The target is the BapA/Bap/LapF family prefix-like domain-containing protein from *Klebsiella pneumoniae*, and the binder is a nanobody; both chains are numbered sequentially from their first residue.

Target sequence: MKNINITAKDTGVKYTVDGNLVNLNTQSVVVLHIKREDISSFSRQGNDLVLKINDGSTLTLKDFFVNDANGHHSDLVLQDDDSGALWWLEGAGTSDAHYSLISDI
Starting nanobody sequence: QVQLQESGGGLVQAGGSLRLSCAASGSSISDYSAGWYRQAPGKEREFVATINRLFIAKYADSVKGRFTISRDNAKNTVYLQMNSLKPEDTAVYYCAVGTKLFVRRLSDADYWGQGTQVTVSS

Folding the sequences together gives this model.
């Protein structure tokens, strides 16, 4: 996967990576340039979030579920590049996982 | 409880820049969305900028492209960089935080700072 945007939650420092295995060195907000409908499944494997893409590829976000000192893990946001819409994955790693539109109104 | 203290206001010439800071204490701001508001004499308090816990920022149309909101959760601080200042930017600037995804409407704010004066001379 290309153009994975990462923001460190402690400092707000941003960077971009490409690949199918992403090591999160600290709790992060991860933005993927992919539509919700293009992801076939999510799974939690230990501390990792694993995404299965409809094209048969897999993306692993390592240490996604490692908590910071305040009890927060990393967050996943999907950006629909056609509409500009941002969708926050709530409840990642649970049976109640769902998307919420990030609205400014 | 969260206590907020703004700083960095002052007198500046039109076209100049200021950086406001909002230092939080009592709790980590990592749980909160943050916003800046302003109130000019005789006017209602108005929204300026907000940044949520996911680092997504929104701006009032009147400041878009000139002001930048940012946050440093490790320092428990929110910033407002104000560039290309105009006399109509003169106001008391307030920092606010809330638990909603954005702190945009006045009712979205759970805690307020005391304000810092910004005066832009022509």
């Amino acid at each position: 996967m290309k153009n994975i945007n990462i923001t460190a939650k402690d400092t707000g420092v941003k960077y971009t990576v490409d690949g199918n295995l992403v090591n999160l060195n600290t709790q992060s907000v991860v933005v993927l340039h992919i539509k919700r409908e293009d992801i076939s499944s999510f799974s939690r494997q230990g501390n990792d979030l694993v995404l299965k893409i409809n094209d048969g590829s897999t993306l692993t976000l390592k240490d996604f579920f490692v908590n910071d000192a305040n009890g927060h893990h990393s967050d996943l946001v999907l950006q629909d590049d056609d509409s500009g819409a941002l969708w926050w994955l709530e409840g990642a790693g649970t049976s109640d996982a769902h998307y919420s539109l990030i609205s400014d109104i | 409880q969260v206590q907020l203290q703004e700083s960095g206001g002052g007198l500046v010439q039109a076209g100049g820049s200021l950086r406001l800071s909002c230092a939080a204490s009592g709790s980590s701001i990592s749980d909160y969305s943050a916003g800046w508001y302003r109130q000019a004499p005789g006017k209602e308090r108005e929204f300026v900028a907000t940044i949520n816990r996911l680092f997504i920022a929104k701006y009032a149309d009147s400041v878009k492209g000139r002001f930048t909101i940012s946050r440093d959760n490790a320092k428990n601080t929110v910033y407002l960089q104000m560039n290309s200042l105009k006399p109509e930017d003169t106001a008391v600037y307030y920092c606010a935080v809330g638990t909603k995804l954005f702190v945009r409407r006045l009712s979205d704010a759970d805690y307020w700072g005391q304000g810092t004066q910004v005066t832009v001379s022509s």

Every structure here is modelled, and every effect on binding is inferred from how a structure prediction model judges the interface; nothing has been measured.

The first candidate is R53K/L101W/L106A, set against the starting design. R53 sits in CDR2, where it only grazes target V29 and W88. L101, in CDR3, packs against target W88 and I102. L106, also in CDR3, has no lasting contact with the target. The candidate is predicted to bind more tightly than the start and becomes the incumbent. K53 now lies against W88, and binder W101 keeps the packing of the old leucine while its side chain hydrogen-bonds to the backbone of target L101. A106 is as detached as L106 was. Some polar contacts disappear: D31 no longer bonds to H72, and the backbone hydrogen bonds from N73 and A74 to D10 are gone. The larger aromatic ring of tryptophan, with its polar N–H, plausibly helps, but the three substitutions arrive together and the gain cannot be divided among them.

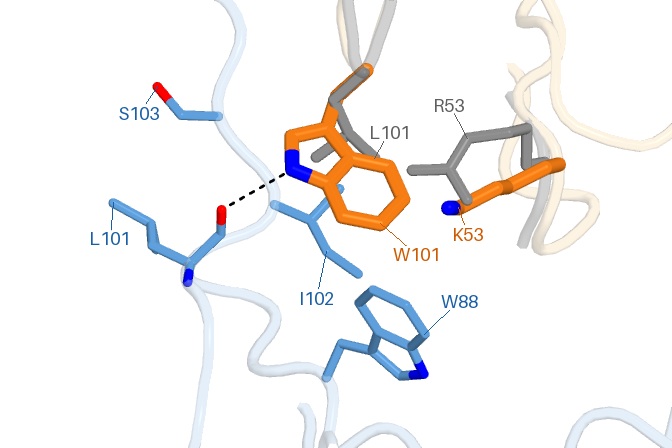
R53K/L101W in close-up, with the old side chains in gray, the new ones in orange and target residues W88, L101, I102 and S103 in blue. These views use one predicted model apiece and draw its polar contacts as dashes; a bond that most other predictions lack is treated as absent in the text.

Next comes F102G/R105G, both in CDR3. In the incumbent, F102 packs on target I102, S103 and D104, while the side chain of R105 hydrogen-bonds to the backbone of D104. Predicted affinity falls, and the incumbent stays. G102 merely brushes D104, G105 touches nothing consistently, and the salt bridge between binder K58 and target D104 is lost as well. L54 gains packing on I102, and N73 and A74 recover their backbone bonds to D10, but this does not make up the difference. The likely reason is simple: glycine has no side chain with which to replace either the aromatic packing or the arginine's hydrogen bond. Which loss costs more is not resolved.

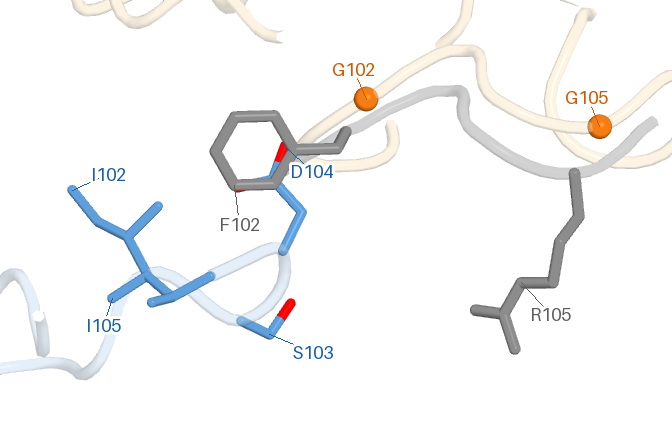
F102G/R105G in close-up, with target residues I102, S103, D104 and I105.

F55W/F102L pairs a CDR2 position with a CDR3 one. F55 packs on target T7, K9 and G12, and its backbone hydrogen-bonds to K14; F102 has the contacts just described. This candidate is predicted to bind more weakly than the incumbent, which is retained. W55 looks well placed in the model: it still packs on T7, K9 and G12, adds T11, and hydrogen-bonds through its side chain to the backbone of K9. L102, however, leaves its old partners for target I105, I56 loses its packing on L86, and the K58–D104 salt bridge breaks. Perhaps the smaller, non-aromatic leucine cannot hold the F102 site, though the pairing leaves W55 under suspicion too.

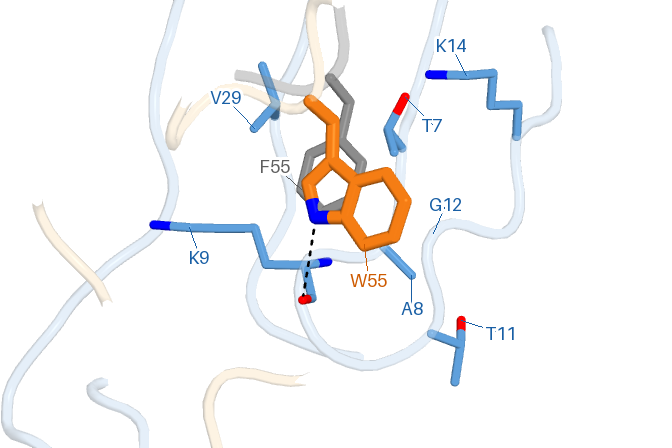
F55W in close-up, with target residues T7, A8, K9, T11, G12, K14 and V29.

K53R/L54I/F55S rewrites a stretch of CDR2. K53 packs on target W88, L54 on V29, D75 and W88, and F55 on T7, K9 and G12, with its backbone bond to K14. Predicted affinity falls far below the incumbent's, so the incumbent carries on. The binder shifts on the target. R53 still packs on W88 and forms a salt bridge with E90, and I54 keeps its predecessor's packing while its backbone bonds to K9. S55, by contrast, only skims K9 and H72. Elsewhere, W101 loses its hydrogen bond to target L101, and F102 its packing on I102. A small polar serine probably cannot fill the place of a phenylalanine, and the new salt bridge is no rescue; the shares of the three substitutions remain unknown.

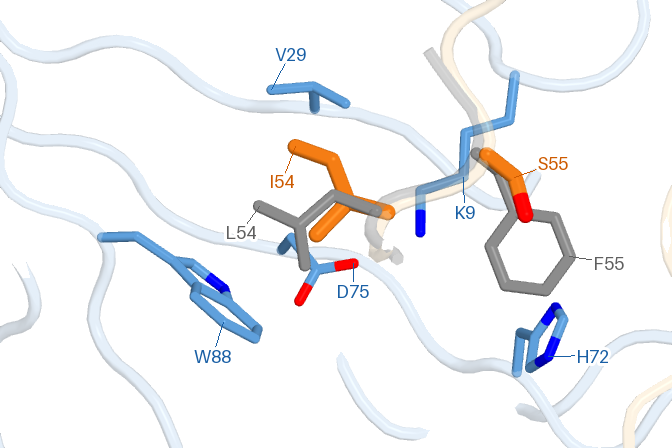
L54I/F55S in close-up, the old binder laid onto the new pose, with target residues K9, V29, H72, D75 and W88.

K53P/W101A touches both loops that meet target W88. K53 packs on it from CDR2; W101 packs on it and on I102 from CDR3, and hydrogen-bonds to the backbone of target L101. The pair is predicted to be strongly deleterious, and the incumbent is unchanged. The model finds no arrangement it trusts, so new contacts cannot be read. Alanine lacks both the aromatic surface and the hydrogen-bonding group of tryptophan, which may contribute, but proline changes the neighboring loop at the same time.

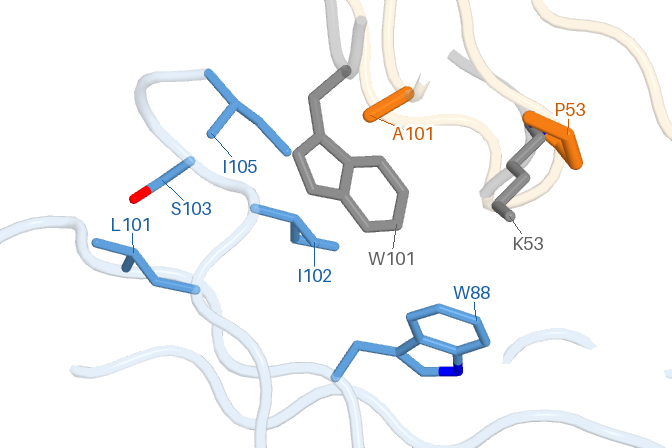
W101A/K53P in close-up, with target residues W88, L101, I102, S103 and I105.

L54V/K58R stays in CDR2. L54 packs on target V29, D75 and W88, while K58 forms a salt bridge with D104. Against the incumbent this candidate is predicted to be neutral, and it is not carried forward. V54 keeps V29 and D75 but exchanges W88 for V77. R58 retains the positive charge yet makes only passing contact with L86 and D104. The backbone bond from F55 to K14 goes, while D31 again bonds to H72 and packs on it, and N73 regains its backbone bond to D10. Valine is still a nonpolar side chain, which may be why the site tolerates it; the overall balance suggests small losses and gains that offset each other.

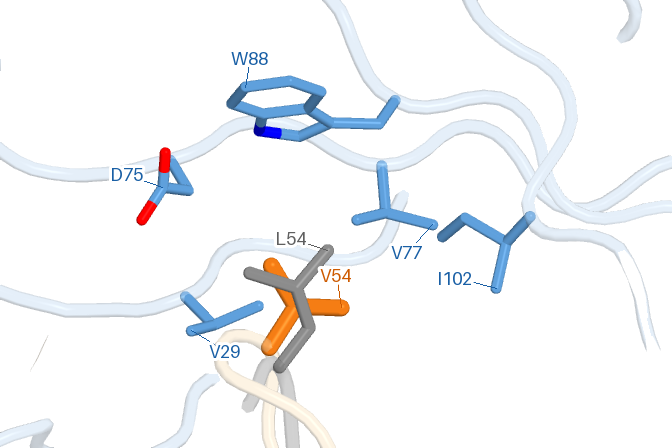
L54V in close-up, with target residues V29, D75, V77, W88 and I102.

L54K/R104K/R105V combines CDR2 with CDR3. L54 has its usual packing on V29, D75 and W88; R104 makes a salt bridge with target D104; R105 hydrogen-bonds to the backbone of that same D104. The outcome is a large predicted loss of affinity, and the incumbent stands. No reliable pose emerges, so the contacts cannot say what failed. A plausible contributor is K54, which puts a charge where a nonpolar side chain had packed against V29 and W88. R105V also removes a hydrogen-bonding side chain, and the effects are not separated.

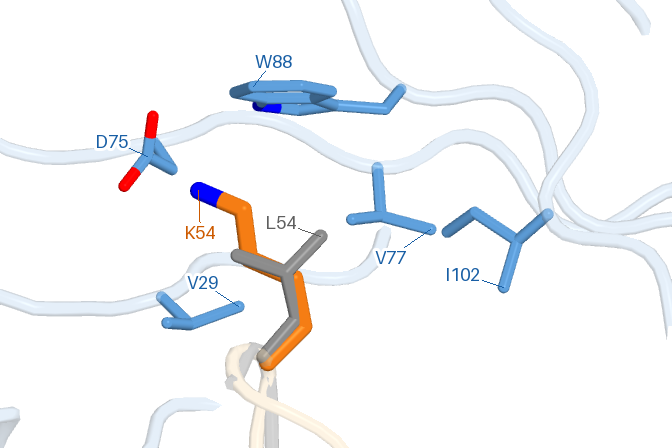
L54K in close-up, the variant laid onto the earlier design's pose, with target residues V29, D75, V77, W88 and I102.

L54Y/F55L/F102I alters three hydrophobic contacts at once: L54 on V29, D75 and W88; F55 on T7, K9 and G12, plus its backbone bond to K14; and F102 on I102, S103 and D104. The candidate is predicted to bind far more weakly, leaving the incumbent in place. Again the model offers no dependable placement. All three new residues are largely hydrophobic, so greasiness alone does not seem to be enough; the loss of aromatic rings at 55 and 102 may matter, but the contacts cannot confirm it.

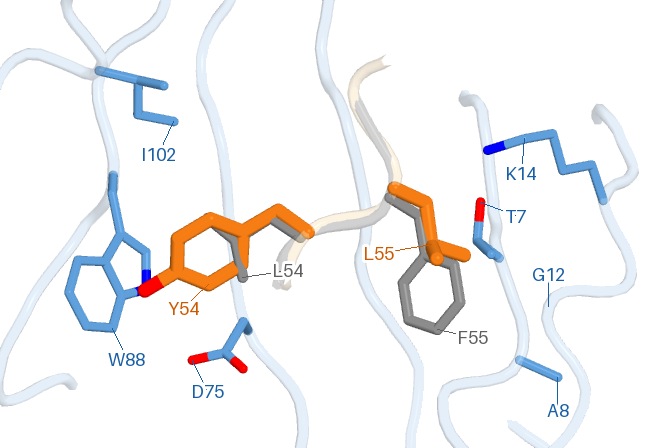
L54Y/F55L in close-up, the variant laid onto the earlier design's pose, with target residues T7, A8, G12, K14, D75, W88 and I102.

I56F/R104E joins a CDR2 substitution to a reversal of charge in CDR3. I56 packs on target L86 and I102; R104 holds its salt bridge with D104. Predicted affinity rises, and this candidate becomes the new incumbent. F56 keeps L86 and I102 and also reaches V31 and V77. E104 has no stable contact, and the K58 salt bridge with D104 is lost too, as is F102's packing on S103 and D104. In return, L54 packs on I102, K100 packs on D104, and the backbone of W101 hydrogen-bonds to D104. The larger aromatic side chain at 56 probably covers more of the target's nonpolar surface, though R104E may also play a part.

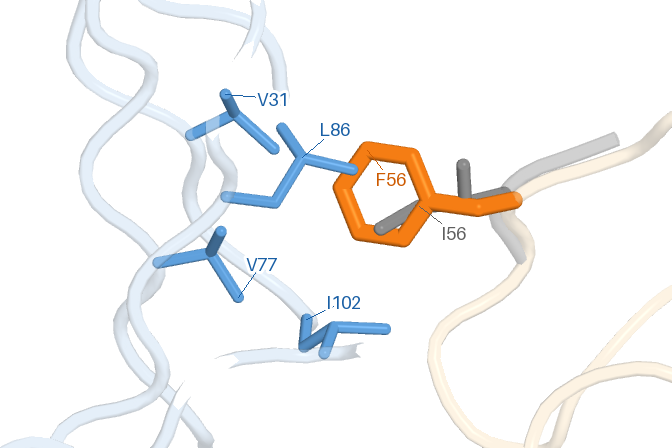
I56F in close-up, with target residues V31, V77, L86 and I102.

D31H/F55L/F56Y starts from that new incumbent. D31, in CDR1, barely meets target H72. F55 packs on T7, K9, G12 and V29, with its backbone bonded to K14, and F56 packs on V31, V77, L86 and I102. The trio is predicted to be severely deleterious, and the incumbent holds. The model does not settle on a credible pose. Tyrosine would bring a polar hydroxyl to the nonpolar surroundings of F56, and leucine would remove the ring at 55; either could hurt, and nothing here tells them apart.

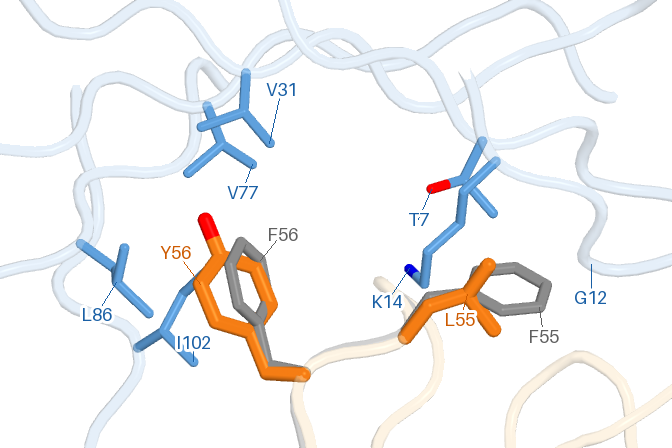
F55L/F56Y in close-up, the variant laid onto the earlier design's pose, with target residues T7, G12, K14, V31, V77, L86 and I102.

S30T/F56Y/F102M spans all three CDRs. S30 grazes target H72, F56 has the broad packing described above, and F102 packs on I102 while its backbone hydrogen-bonds to D104. Predicted affinity drops steeply, and the incumbent is kept. This time a pose can be read, and it has moved. T30 behaves like the old serine, but Y56 packs only on L86 and M102 has no settled contact. W101 loses its packing on S103 and its backbone bond to D104, and K100 leaves D104. The added hydroxyl may make Y56 a poor match for a nonpolar pocket, although F102M could equally have helped to displace the loop.

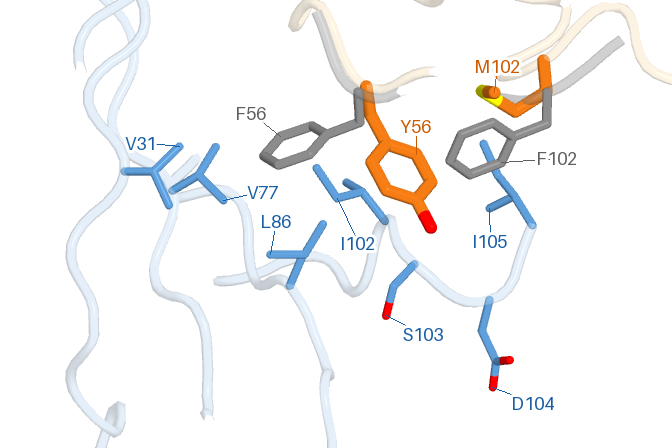
F56Y/F102M in close-up, with target residues V31, V77, L86, I102, S103, D104 and I105.

F55L/F56R acts on the two neighboring CDR2 phenylalanines. F55 packs on T7, K9, G12 and V29, with its backbone bond to K14; F56 packs on V31, V77, L86 and I102. The candidate is predicted to bind much more weakly than the incumbent, which remains. No pose is convincing enough to interpret. Placing arginine's charge among valines, leucine and isoleucine is a likely burden, but F55L accompanies it and may add to the damage.

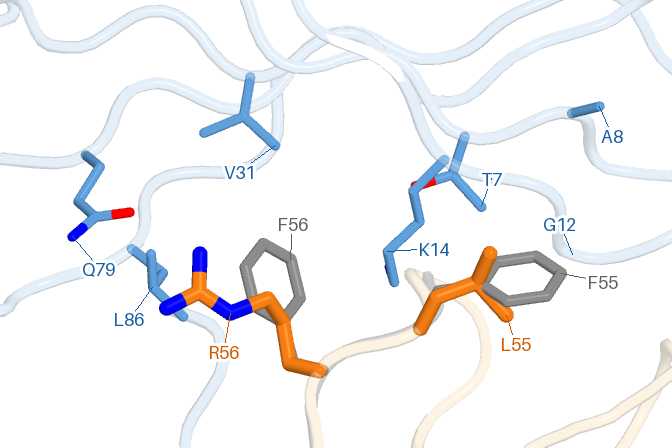
F56R/F55L in close-up, the variant laid onto the earlier design's pose, with target residues T7, A8, G12, K14, V31, Q79 and L86.

A34M/V103L changes residues that do not touch the target: A34 in CDR1 and V103 in CDR3. The candidate is predicted to be beneficial and takes over as the incumbent. M34 and L103 are still without target contacts; the visible gain is that W101 now also packs on D104. The contacts hardly explain the improvement. Both new side chains are larger and nonpolar, so better packing within the nanobody is possible, but that is only a guess, and the two are not tested apart.

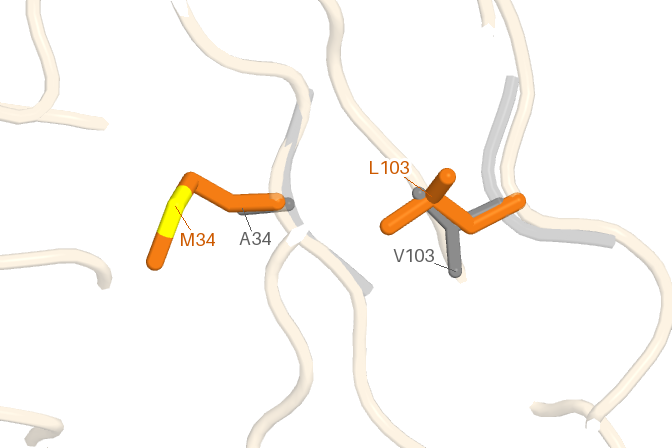
A34M/V103L in close-up, where no target residue is close enough to be drawn.

L54M/F55E returns to CDR2 in this latest incumbent. L54 packs on V29, D75, W88 and I102, and F55 on T7, K9, G12 and V29. Predicted affinity collapses, and the incumbent is untouched. The pose is too uncertain to supply new contacts. Glutamate replaces an aromatic ring with a negative charge, which probably sacrifices packing even with target K9 nearby; how much L54M contributes is unclear.

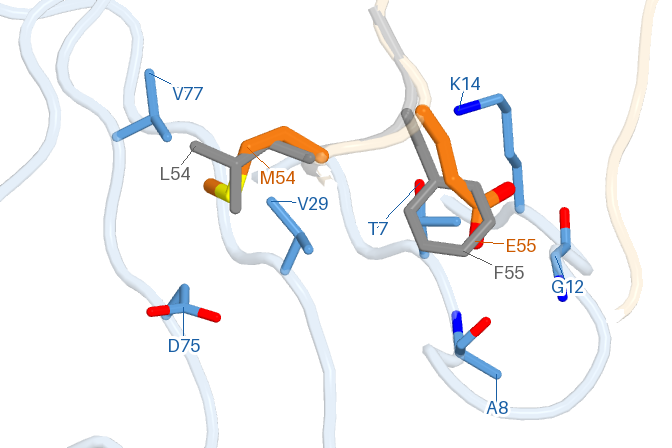
L54M/F55E in close-up, the variant laid onto the earlier design's pose, with target residues T7, A8, G12, K14, V29, D75 and V77.

F56I/W101L trims two large aromatics. F56 packs on V31, V77, L86 and I102. W101 packs on W88, I102, S103 and D104, and its backbone hydrogen-bonds to D104. The pair is predicted to bind far more weakly, so the incumbent continues. I56 keeps L86 and I102 but loses both valines, and L101 retains only I102. Around them, L54 comes away from I102, F55 from V29 and K100 from D104, while N73 gains packing on D10. The smaller aliphatic side chains seem to cover too little of the surface, with the blame shared between them.

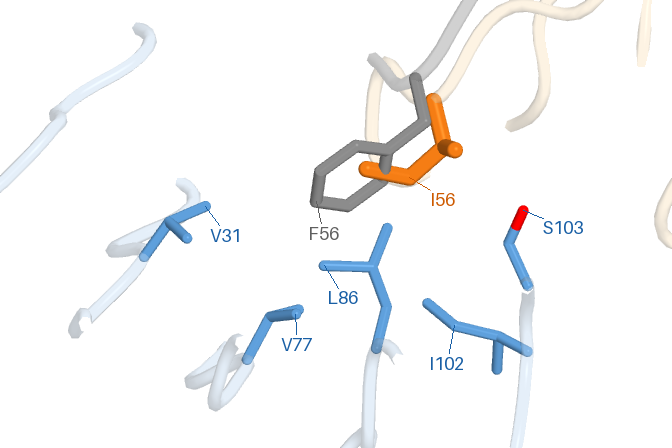
F56I in close-up, with target residues V31, V77, L86, I102 and S103.

K53F/F56I exchanges side-chain types within CDR2. K53 packs on W88, and F56 has the same nonpolar neighbors as before. The result is a large predicted loss, and the incumbent persists. With no trustworthy pose, the cause stays open. An added aromatic at 53, even with W88 close by, does not offset the smaller side chain at 56, if that is indeed where the loss lies.

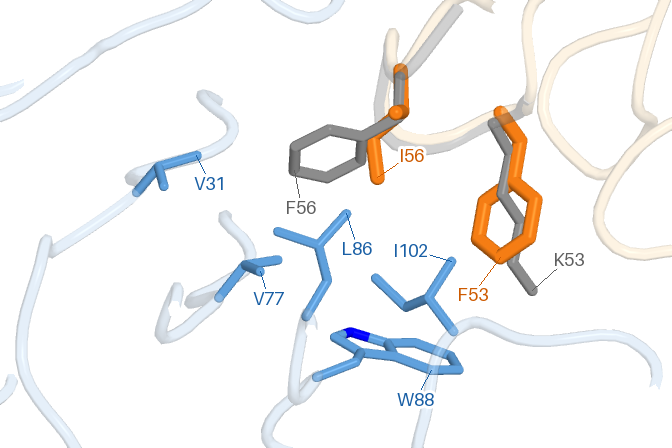
F56I/K53F in close-up, the variant laid onto the earlier design's pose, with target residues V31, V77, L86, W88 and I102.

N52F/K100N tests the edges of the contact. N52, in CDR2, lightly touches I102; K100, in CDR3, packs on target D104. This candidate is predicted to be strongly deleterious, and the incumbent stays in force. The model gives no firm pose. Asparagine is shorter than lysine and uncharged, so it may serve poorly beside an aspartate, while a bulky F52 could crowd the loop; the contacts cannot decide between these.

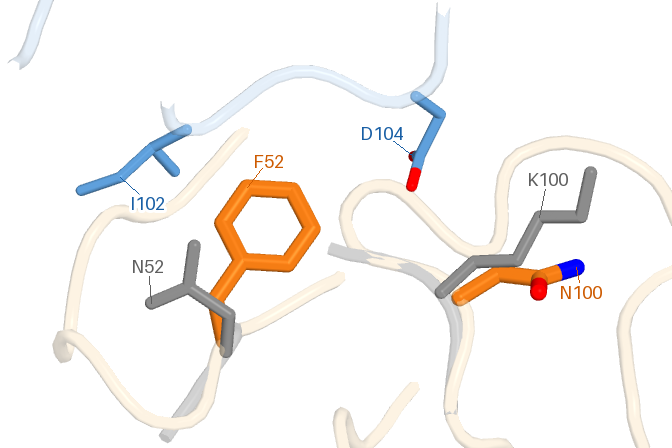
K100N/N52F in close-up, the variant laid onto the earlier design's pose, with target residues I102 and D104.

F56L/W101F makes milder replacements at two familiar positions. F56 packs on V31, V77, L86 and I102; W101 packs on W88, I102, S103 and D104, with its backbone bond to D104. Predicted affinity nevertheless falls heavily, and the incumbent is not displaced. No pose can be relied on. Both substitutions keep a hydrophobic side chain but make it smaller, which suggests that size counts here, without showing at which position.

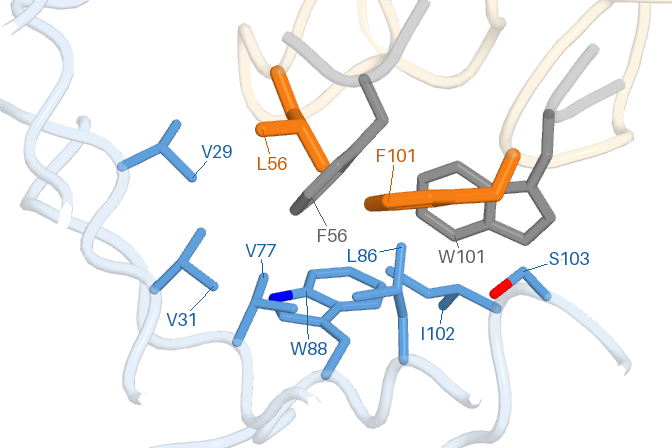
W101F/F56L in close-up, with target residues V29, V31, V77, L86, W88, I102 and S103.

M34V/W101L pairs a residue away from the target with one in the middle of the contact. M34 does not reach the target, whereas W101 has the packing and backbone bond just listed. The candidate is predicted to bind far more weakly, and the incumbent is retained. V34 still makes no target contact. L101 keeps I102 but loses W88, S103, D104 and the backbone bond; F55 also loses V29, F56 loses V31, and K100 loses D104. Leucine's smaller, non-aromatic side chain is the likelier cause, since the contact losses include its own, but M34V is not excluded.

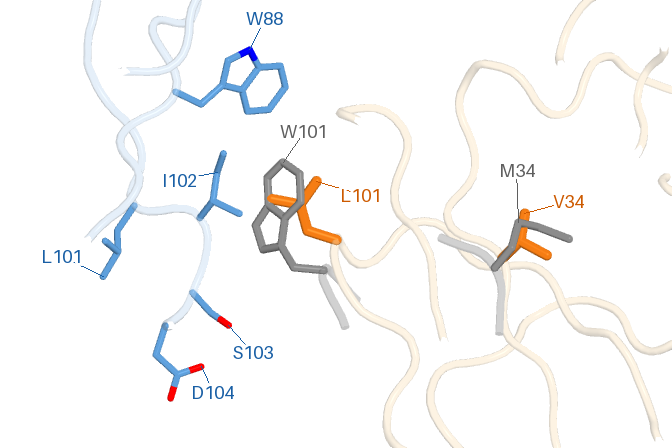
W101L/M34V in close-up, with target residues W88, L101, I102, S103 and D104.

The best design is therefore the incumbent set by A34M/V103L, which also carries R53K/L101W/L106A and I56F/R104E. It is predicted to bind far more tightly than the starting nanobody.

Final nanobody sequence: QVQLQESGGGLVQAGGSLRLSCAASGSSISDYSMGWYRQAPGKEREFVATINKLFFAKYADSVKGRFTISRDNAKNTVYLQMNSLKPEDTAVYYCAVGTKWFLERASDADYWGQGTQVTVSS

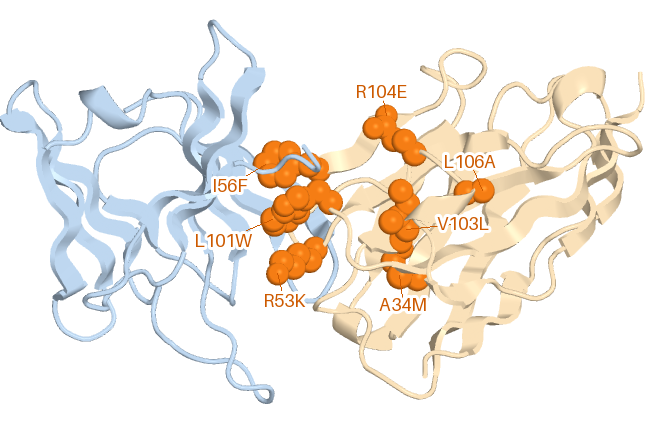
The whole final complex, with the target in pale blue, the binder in pale orange and the side chains that differ from the start shown as orange spheres.

What the predictions favor against this target is a broad hydrophobic contact, built by CDR2 and CDR3 over target V29, V31, V77, L86, W88 and I102. Position 56 favors phenylalanine: isoleucine, leucine, tyrosine and arginine all appear in candidates that fall far behind it. Position 101 favors tryptophan; leucine, phenylalanine and alanine each accompany large losses. Position 55 also favors phenylalanine, which packs along T7, K9 and G12. Tryptophan there comes with a more modest loss, and serine, leucine and glutamate with large ones. Because these substitutions are always combined with others, each preference is strong but not proven for the single residue.

Position 54 wants a nonpolar side chain of moderate size. Leucine is the safe choice and valine looks tolerable, while lysine, tyrosine, methionine and isoleucine occur only in failing combinations. Phenylalanine at 102 is worth keeping, since glycine, leucine, isoleucine and methionine all come with losses. Lysine suits position 53 beside W88, although its advantage over arginine is not isolated.

Polar contacts look like support around this core. N73 and A74 can bond to K9 and D10 at the edge, and K100 sits well beside D104. Salt bridges to D104 from K58 or R104 appear dispensable: designs without them can hold level or improve. The predictions advise against placing charge in the nonpolar patch, shrinking its large aromatics, or counting on a new salt bridge to repay lost packing. They also suggest looking behind the interface, because A34M/V103L helps without touching the target, for reasons the contacts do not reveal.